The target was a bacterial RiboL-PSP-HEPN domain-containing protein.

Target sequence: MYPVKLGYDEAVRRIRALIHNGHHAEALVTSVFTIEKTLRRVLRALVILAGFPSTQATVLMGKFDGMDKVKQIWECFDPQLEKLSNFVAPATLQAIAETQTMRNKLVHGSQVFALGKCKDEAERALRALDDLRQTMEDRYGYDGWTKIKARKTSALHLDPRVKVARNLTPASTRARARAARAR

Starting minibinder sequence: MDEAIERLFEEFLTEYRRVRKEFERNPGSSDSEEGREAIARASREFLARLRAVLFPYERRERRR

Modelled complex:
């Protein structure tokens, strides 16, 4: 079976099925999880681009507890050292934060009146997810999902078959060296 | 240890913000290339130190 259809489209389709079947709280929880997964996948790719092999990148990602920490340290790995707030639309970041807060309240199991609100916030989270994904694709050429399903394109510069540096800084060093040489 | 990692992030962000402020405050300064090189040097140092803290027993892989 070709894994292309297990990526972003399938994740969204499953969330929309939850909404269609009246499982609105689950749809919101899953939408927020999918947003965090998108951020983590993109950040992990940026860590790899910075020169860490994939096993080390995975260990490092494990040190970042929760979506808030991932957002806080984003600028350390962005190739231009920019915060998320510098290039993600403010409305999208606000939607992500507010839907995350709503998800946390739902984990306490208290919001029966929130069924219609859960639906609205799940749909808001899906719109924020789509804008976030497009923003990541535009900025990095990688949206957290497409490159995995499209293994036909080259992996990041740390493909083991690419004989660049033996140490752990081939791609980020090349980008910065190119910038330094542009005198 | 997590405290060592947090300190490395804070040290890098502090140095990066210092250099970036200097670069932005002096647009058209002849030192814009120096600012970029200072950031690149700080970034290389940060990444090397971070790797050393996370993987203190890493051995260099032999060339294939």
């Amino acid at each position: 079976m070709y894994p292309v259809k297990l990526g972003y489209d399938e994740a969204v389709r499953r969330i929309r099925a939850l909404i269609h079947n009246g499982h609105h709280a689950e749809a919101l929880v899953t939408s927020v999880f999918t947003i965090e997964k998108t951020l983590r996948r993109v950040l992990r790719a940026l860590v790899i681009l910075a020169g860490f092999p994939s096993t080390q990148a995975t260990v490092l990602m494990g040190k970042f507890d929760g979506m808030d920490k991932v957002k806080q340290i984003w600028e350390c790995f962005d190739p231009q050292l920019e915060k998320l707030s510098n290039f993600v639309a403010p409305a999208t970041l606000q939607a992500i934060a507010e839907t995350q807060t709503m998800r946390n309240k739902l984990v306490h199991g208290s919001q029966v009146f929130a069924l219609g609100k859960c639906k609205d916030e799940a749909e808001r989270a899906l719109r924020a997810l789509d804008d976030l994904r497009q923003t990541m694709e535009d900025r990095y050429g990688y949206d957290g999902w497409t490159k995995i399903k499209a293994r036909k394109t080259s992996a990041l510069h740390l493909d083991p078959r690419v004989k660049v540096a033996r140490n752990l800084t081939p791609a980020s060093t090349r980008a910065r060296a190119r910038a330094a040489r542009a005198r | 240890m997590d405290e060592a990692i947090e300190r490395l992030f804070e040290e890098f962000l502090t140095e990066y913000r210092r250099v970036r402020k200097e670069f932005e405050r002096n647009p058209g300064s002849s030192d814009s290339e120096e600012g970029r090189e200072a950031i690149a040097r700080a970034s290389r140092e940060f990444l090397a130190r971070l790797r050393a803290v996370l993987f203190p027993y890493e051995r260099r892989e032999r060339r294939r």

All structures and binding outcomes here were computed, and none was checked by experiment.

The first design carried Y16F+E33L+E58F. In the starting binder, Y16 on helix 1 lay against target L81 and hydrogen-bonded to its backbone. On helix 2, E33 had no consistent partner and E58 hydrogen-bonded to target Q56. Predicted binding was weaker, so the start remained the parent, the best design so far and the basis for further substitutions. The variant could not be placed reliably, and the loss could not be assigned to any one change.

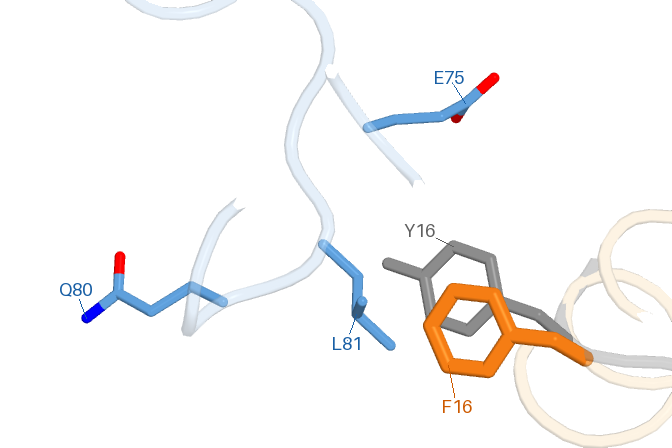
Binder Y16F overlaid on the parent's pose, with the old side chain gray, the new one orange, and target E75, Q80 and L81 blue. Here and below, any dashes link polar atoms that lie close in one sampled model; some don't hold up in repeat predictions, and the text doesn't count them.

F9W enlarged a helix 1 residue that nestled against target F64, I73 and F77. The design scored below the parent. Its position on the target was uncertain, but the indole of tryptophan may have been too bulky for a hydrophobic patch that accommodated a phenyl ring.

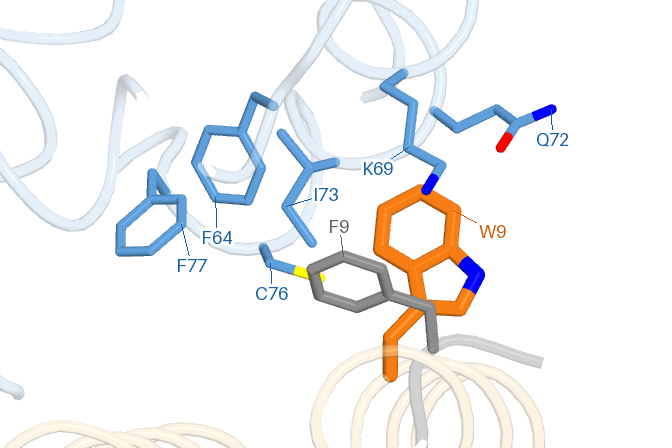
Binder F9W among target F64, K69, I73, C76 and F77.

F9Y+R64Y changed the same phenylalanine along with binder R64, a loop residue with no regular target contact. The pair was predicted to destabilize the complex, and no dependable binding mode emerged. Burying a hydroxyl among nonpolar side chains was a plausible cost, although F9Y was not tested alone.

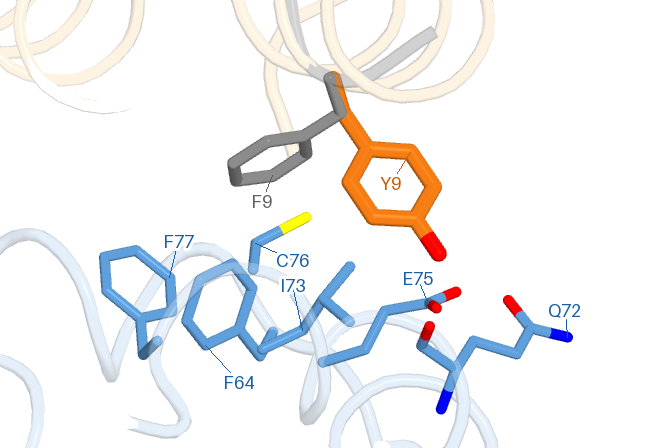
Binder F9Y overlaid on the parent's pose, near target F64, I73, C76 and F77.

In F12Y+R51P, the original F12 on helix 1 touched target C76 and L81, while R51 on helix 2 leaned on target F52. Predicted binding was essentially unchanged, and the parent was retained. The binder sat differently, with Y12 hydrogen-bonding to the backbone of target Q72 and touching Q72, I73 and C76, and with binder P51 meeting target L156. The new contacts may have offset proline's usual cost in a helix.

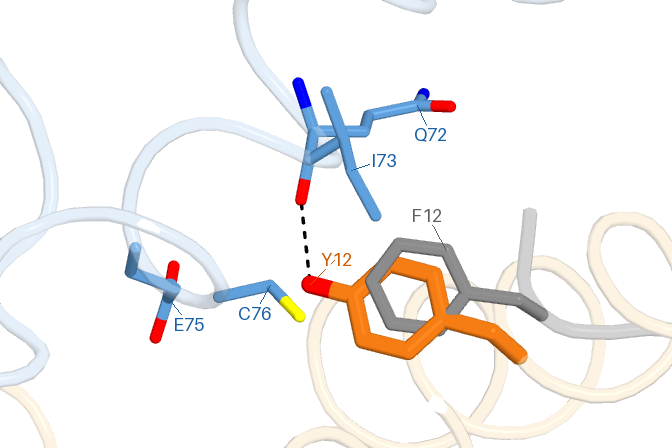
Binder F12Y near target Q72, I73 and C76, with the parent overlaid on the new pose.

L50K replaced a helix 2 leucine that rested against target F52, L60 and F77. The design scored far below the parent and had no well-defined placement. The likely reason was that these hydrophobic neighbors could not compensate a charged amine for the water it would have to shed.

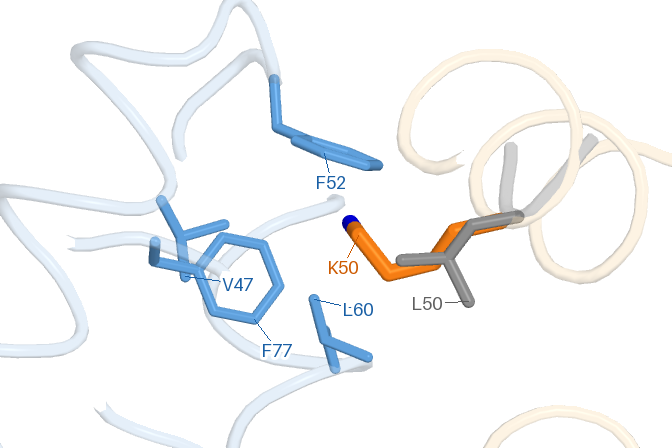
Binder L50K overlaid on the parent's pose, with target V47, F52, L60 and F77.

R51V changed only the helix 2 arginine that lay against target F52. Predicted binding weakened, and the arrangement of the complex was uncertain. Valine is short, branched near the backbone and less suited to helices, so either lost reach or a less stable helix could have contributed.

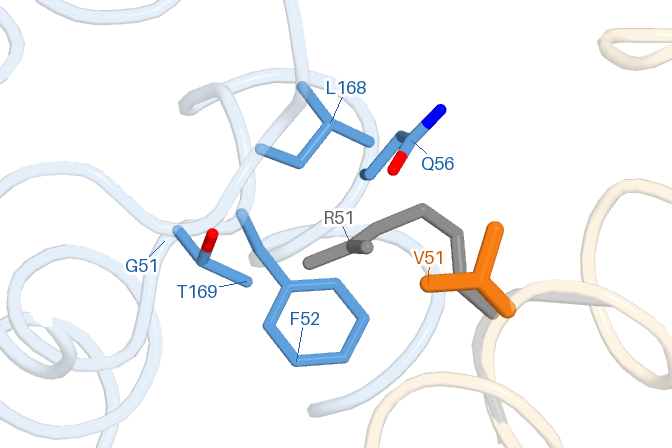
Binder R51V overlaid on the parent's pose, near target G51, F52 and Q56.

Y16S removed the helix 1 ring that touched target L81 and whose hydroxyl bonded to that residue's backbone. This design scored above the parent and replaced it. S16 made no consistent contact, but the binder shifted and its F9 gained target C76 as a neighbor. Removing bulk may have let helix 1 settle more favorably, outweighing the contacts given up.

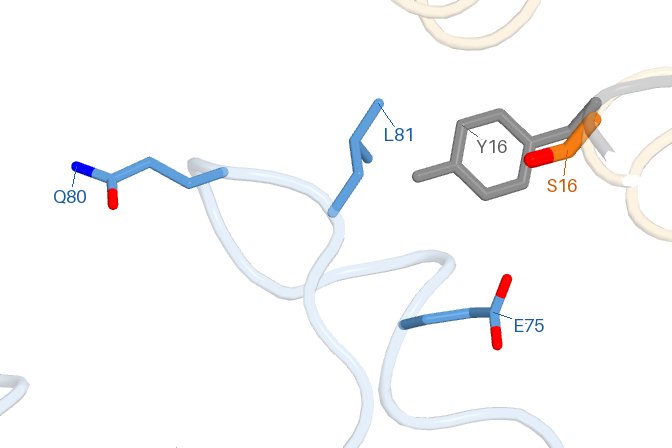
Binder Y16S beside target E75, Q80 and L81.

On the Y16S parent, I39L altered a helix 2 residue in contact with target L81. Predicted binding was stronger, and the substitution was carried forward. L39 touched the same target leucine, so the contacts did not explain the gain. Leucine's greater helix propensity or its different branching may have helped.

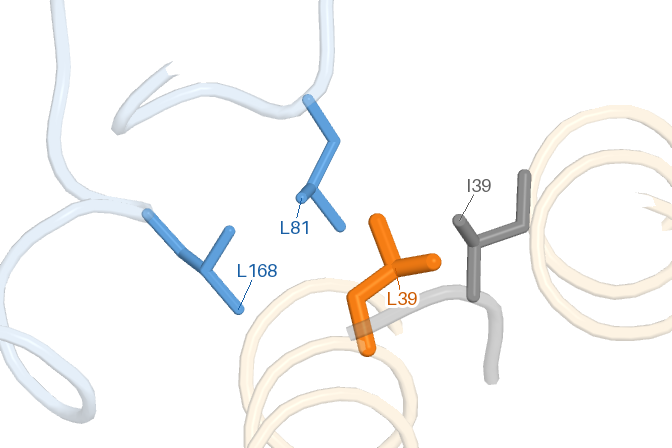
Binder I39L with target L81 and L168.

L47G+L54R exchanged two leucines on helix 2. L47 had touched target A50, F52 and F77, and L54 had touched target L60 and K63. The combination was predicted to destabilize the complex greatly, and the binder found no reliable placement. Glycine removes a side chain and loosens helices, while arginine would bring positive charge near target K63, so either could have been responsible.

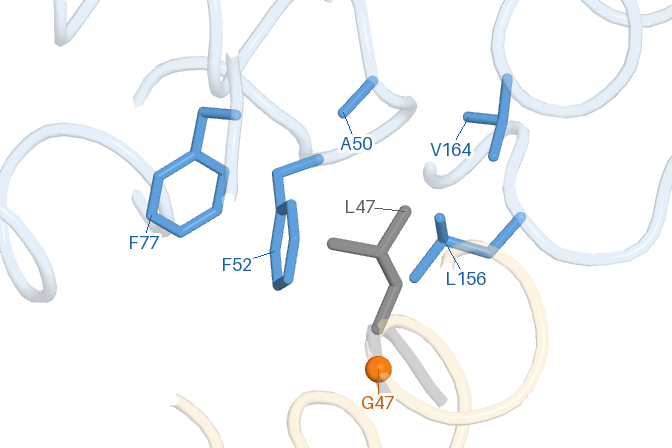
Binder L47G overlaid on the parent's pose, near target A50, F52 and F77.

F9W+L50M involved both helices. Binder F9 now contacted target F64, I73, C76 and F77, and binder L50 contacted target F52, L60 and F77. Predicted binding was much weaker. In a shifted pose, W9 touched target K69 and I73, and M50 reached only target L60. Binder R44 gained packing and a salt bridge with target D159, apparently too little to make up for the lost aromatic contacts.

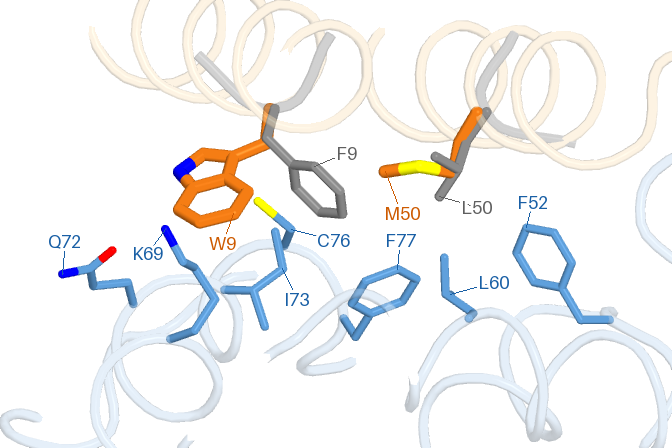
Binder F9W+L50M with target F52, L60, K69, I73 and F77.

L39D put aspartate in place of the recently introduced helix 2 leucine beside target L81. The design scored far below the parent, with no trustworthy model of the complex. Isoleucine and leucine had both offered a nonpolar surface here, and a short, strongly hydrated carboxylate was probably a poor partner for the target's leucine.

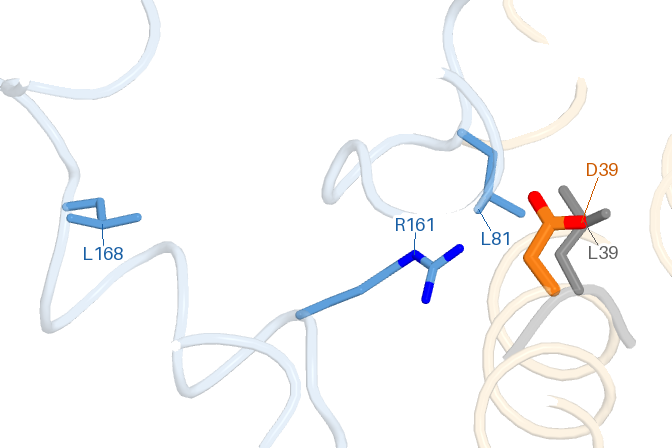
Binder L39D near target L81, R161 and L168.

R20L replaced a helix 1 arginine that hydrogen-bonded to the backbone of target Q80 and L81. Predicted binding fell sharply. L20 had no lasting contact, and binder L39 also parted from target L81. Leucine's side chain cannot donate hydrogen bonds, so the change probably released a tether to this target loop.

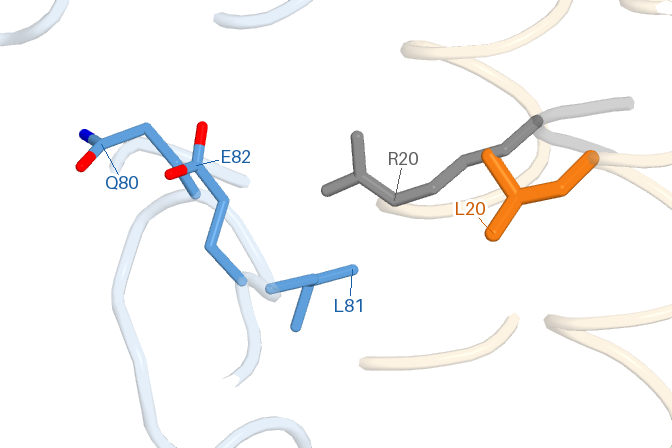
Binder R20L beside target Q80, L81 and E82.

F9W was then tried alone on the parent carrying Y16S+I39L, where F9 touched target F64, I73, C76 and F77. It scored below that parent. The binder shifted, and W9 kept target F64 and I73 and gained K69 but lost C76 and F77. The larger ring seemed unable to occupy the same niche as phenylalanine.

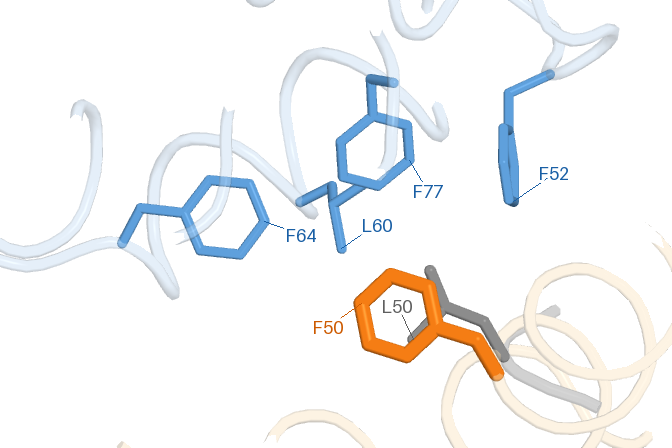

Binder L50F with target F52, L60, F64 and F77.Immediately before that F9W design, L50F had been tried on the same parent, changing the helix 2 leucine that lay against target F52, L60 and F77. Predicted binding was far weaker, and the binder's position was unresolved. Hydrophobicity alone was apparently insufficient. As with tryptophan at binder position 9, the larger, rigid ring probably did not match the space available.



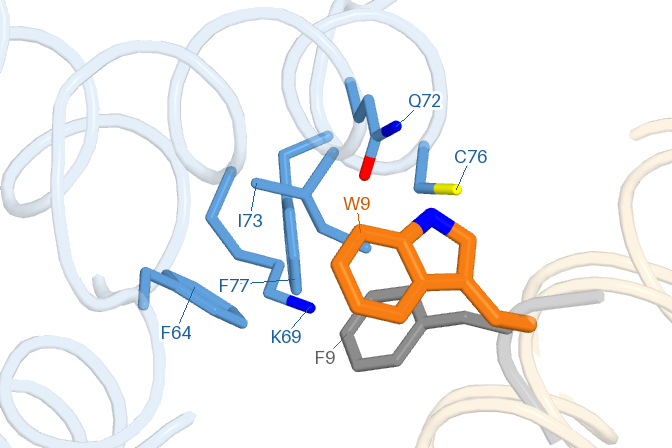
Binder F9W with target F64, K69, I73, C76 and F77.

F9R+L50Y+E58Q changed binder F9 and L50, which shared target F77 among their hydrophobic neighbors, together with binder E58, which hydrogen-bonded to target Q56. The design scored far below the parent and yielded no convincing binding mode. Charge at position 9 and bulk at position 50 were likely liabilities, although the individual effects could not be separated.

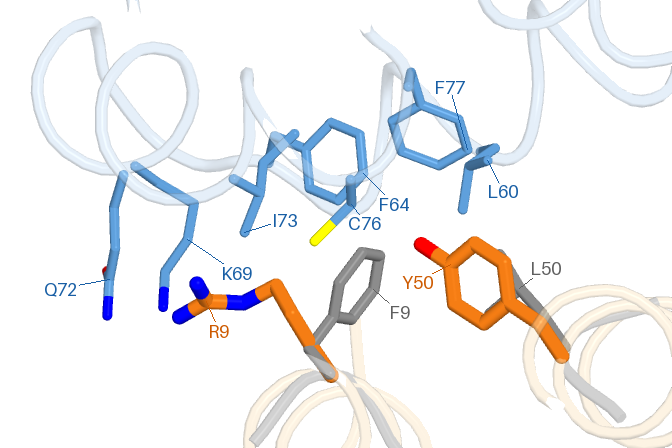
Binder F9R+L50Y overlaid on the parent's pose, with target L60, F64, I73 and F77.

M1I altered the binder's N-terminal loop residue, which touched target F64 and K69. The substitution was predicted to destabilize the complex. I1 made no regular contact, and the binder shifted, its D2 gaining a salt bridge with target K63. Methionine's long, flexible chain may have reached a surface that isoleucine could not.

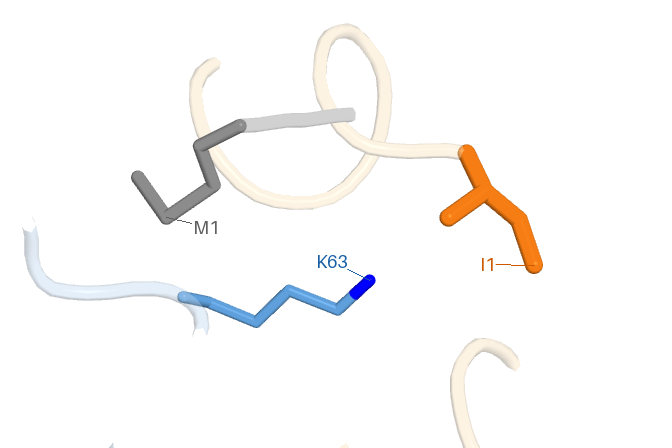
Binder M1I and target K63, with the parent overlaid on the new pose.

F12Y+R51K returned to binder F12, against target C76 and L81, and binder R51, against target F52. Predicted binding strengthened, and this design became the parent. In a shifted pose, Y12 touched target C76, while K51 kept target F52 and hydrogen-bonded to the backbone of target G51. Binder R20 lost its bond to target Q80, and binder L39 left target L81. Lysine plausibly preserved the reach and helix compatibility that valine and proline lacked, but neither substitution could be credited alone.

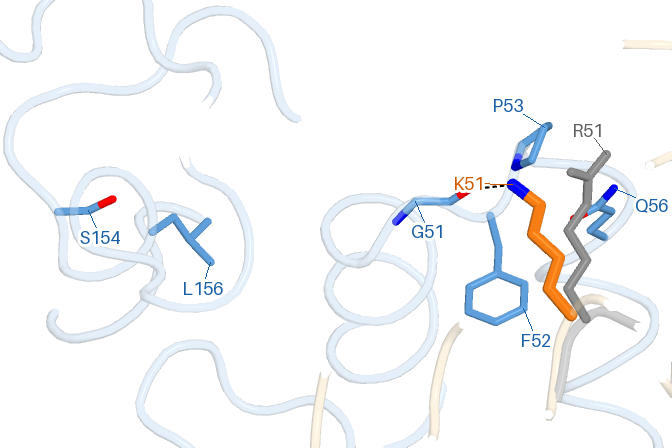
Binder R51K near target G51, F52, P53 and Q56.

A40V+F55D+P56E fell entirely on helix 2. A40 only grazed target L81 and P160, F55 lay against target F52, Q56 and V59, and binder P56 had no consistent partner. The set was predicted to stabilize the complex and was kept. V40 rested on target P160, D55 hydrogen-bonded to target Q56, and E56 made no regular contact. Binder L39 regained target L81, binder K51 met target Q56, and binder L54 met target F52. The salt bridge from binder E6 to target K69 was lost, as was the bond from binder K51 to target G51. Fuller packing, a new hydrogen bond and removal of a helical proline could each have contributed.

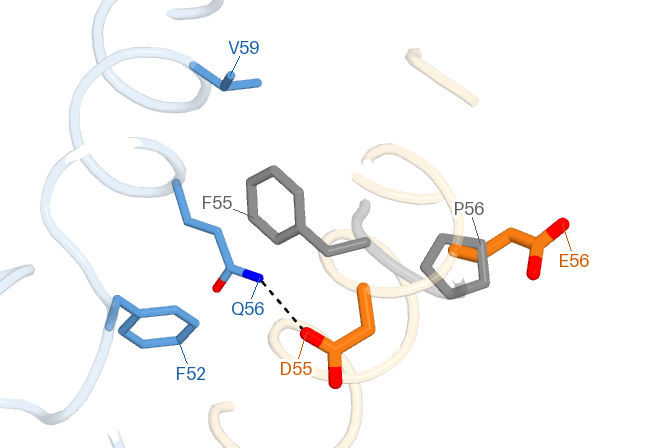
Binder F55D+P56E with target F52, Q56 and V59.

That design was the best overall. It carried F12Y+Y16S+I39L+A40V+R51K+F55D+P56E, scored far above the start and had a confidently predicted interface.

Final minibinder sequence: MDEAIERLFEEYLTESRRVRKEFERNPGSSDSEEGREALVRASREFLARLKAVLDEYERRERRR

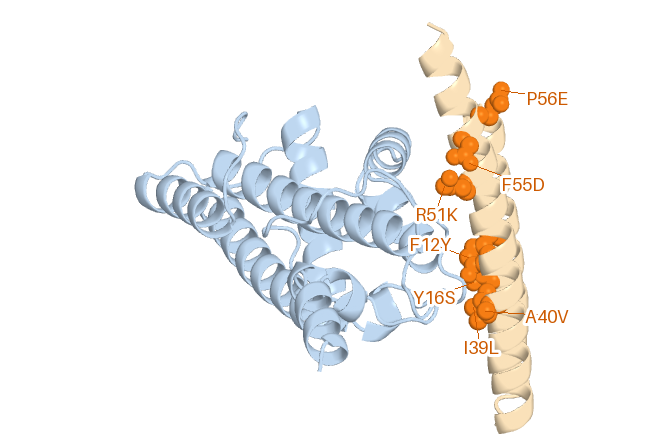
The whole final complex, with the target pale blue, the binder pale orange and side chains that differ from the start as orange spheres.

The predictions favored a hydrophobic center with closely matched shapes. Binder F9 covered target F64, I73, C76 and F77, while binder L47, L50 and L54 lined the surface formed by target F52, L60 and F77. Phenylalanine was preferred at position 9 and leucine at 50, since every design that changed either scored below its parent. The case for leucine at 47 and 54 rested on their contacts and one combined change.

Around that center, the predictions favored binder R20 to hydrogen-bond with the backbone of target L81, leucine at binder position 39 to pack against the same residue, and methionine over isoleucine at position 1. A small serine was preferred to tyrosine at 16, and in the final model it hydrogen-bonded to target E75. A long, flexible side chain suited binder position 51 beside target F52, and the polar binder residues D55 and E58 engaged target Q56. Binder Y12, V40, K51, D55 and E56 were supported only as parts of combinations.

The predictions argued against charge or extra bulk at binder positions 9 and 50, a carboxylate at 39, a short branched side chain at 51, and loss of the hydrogen-bond donor at 20.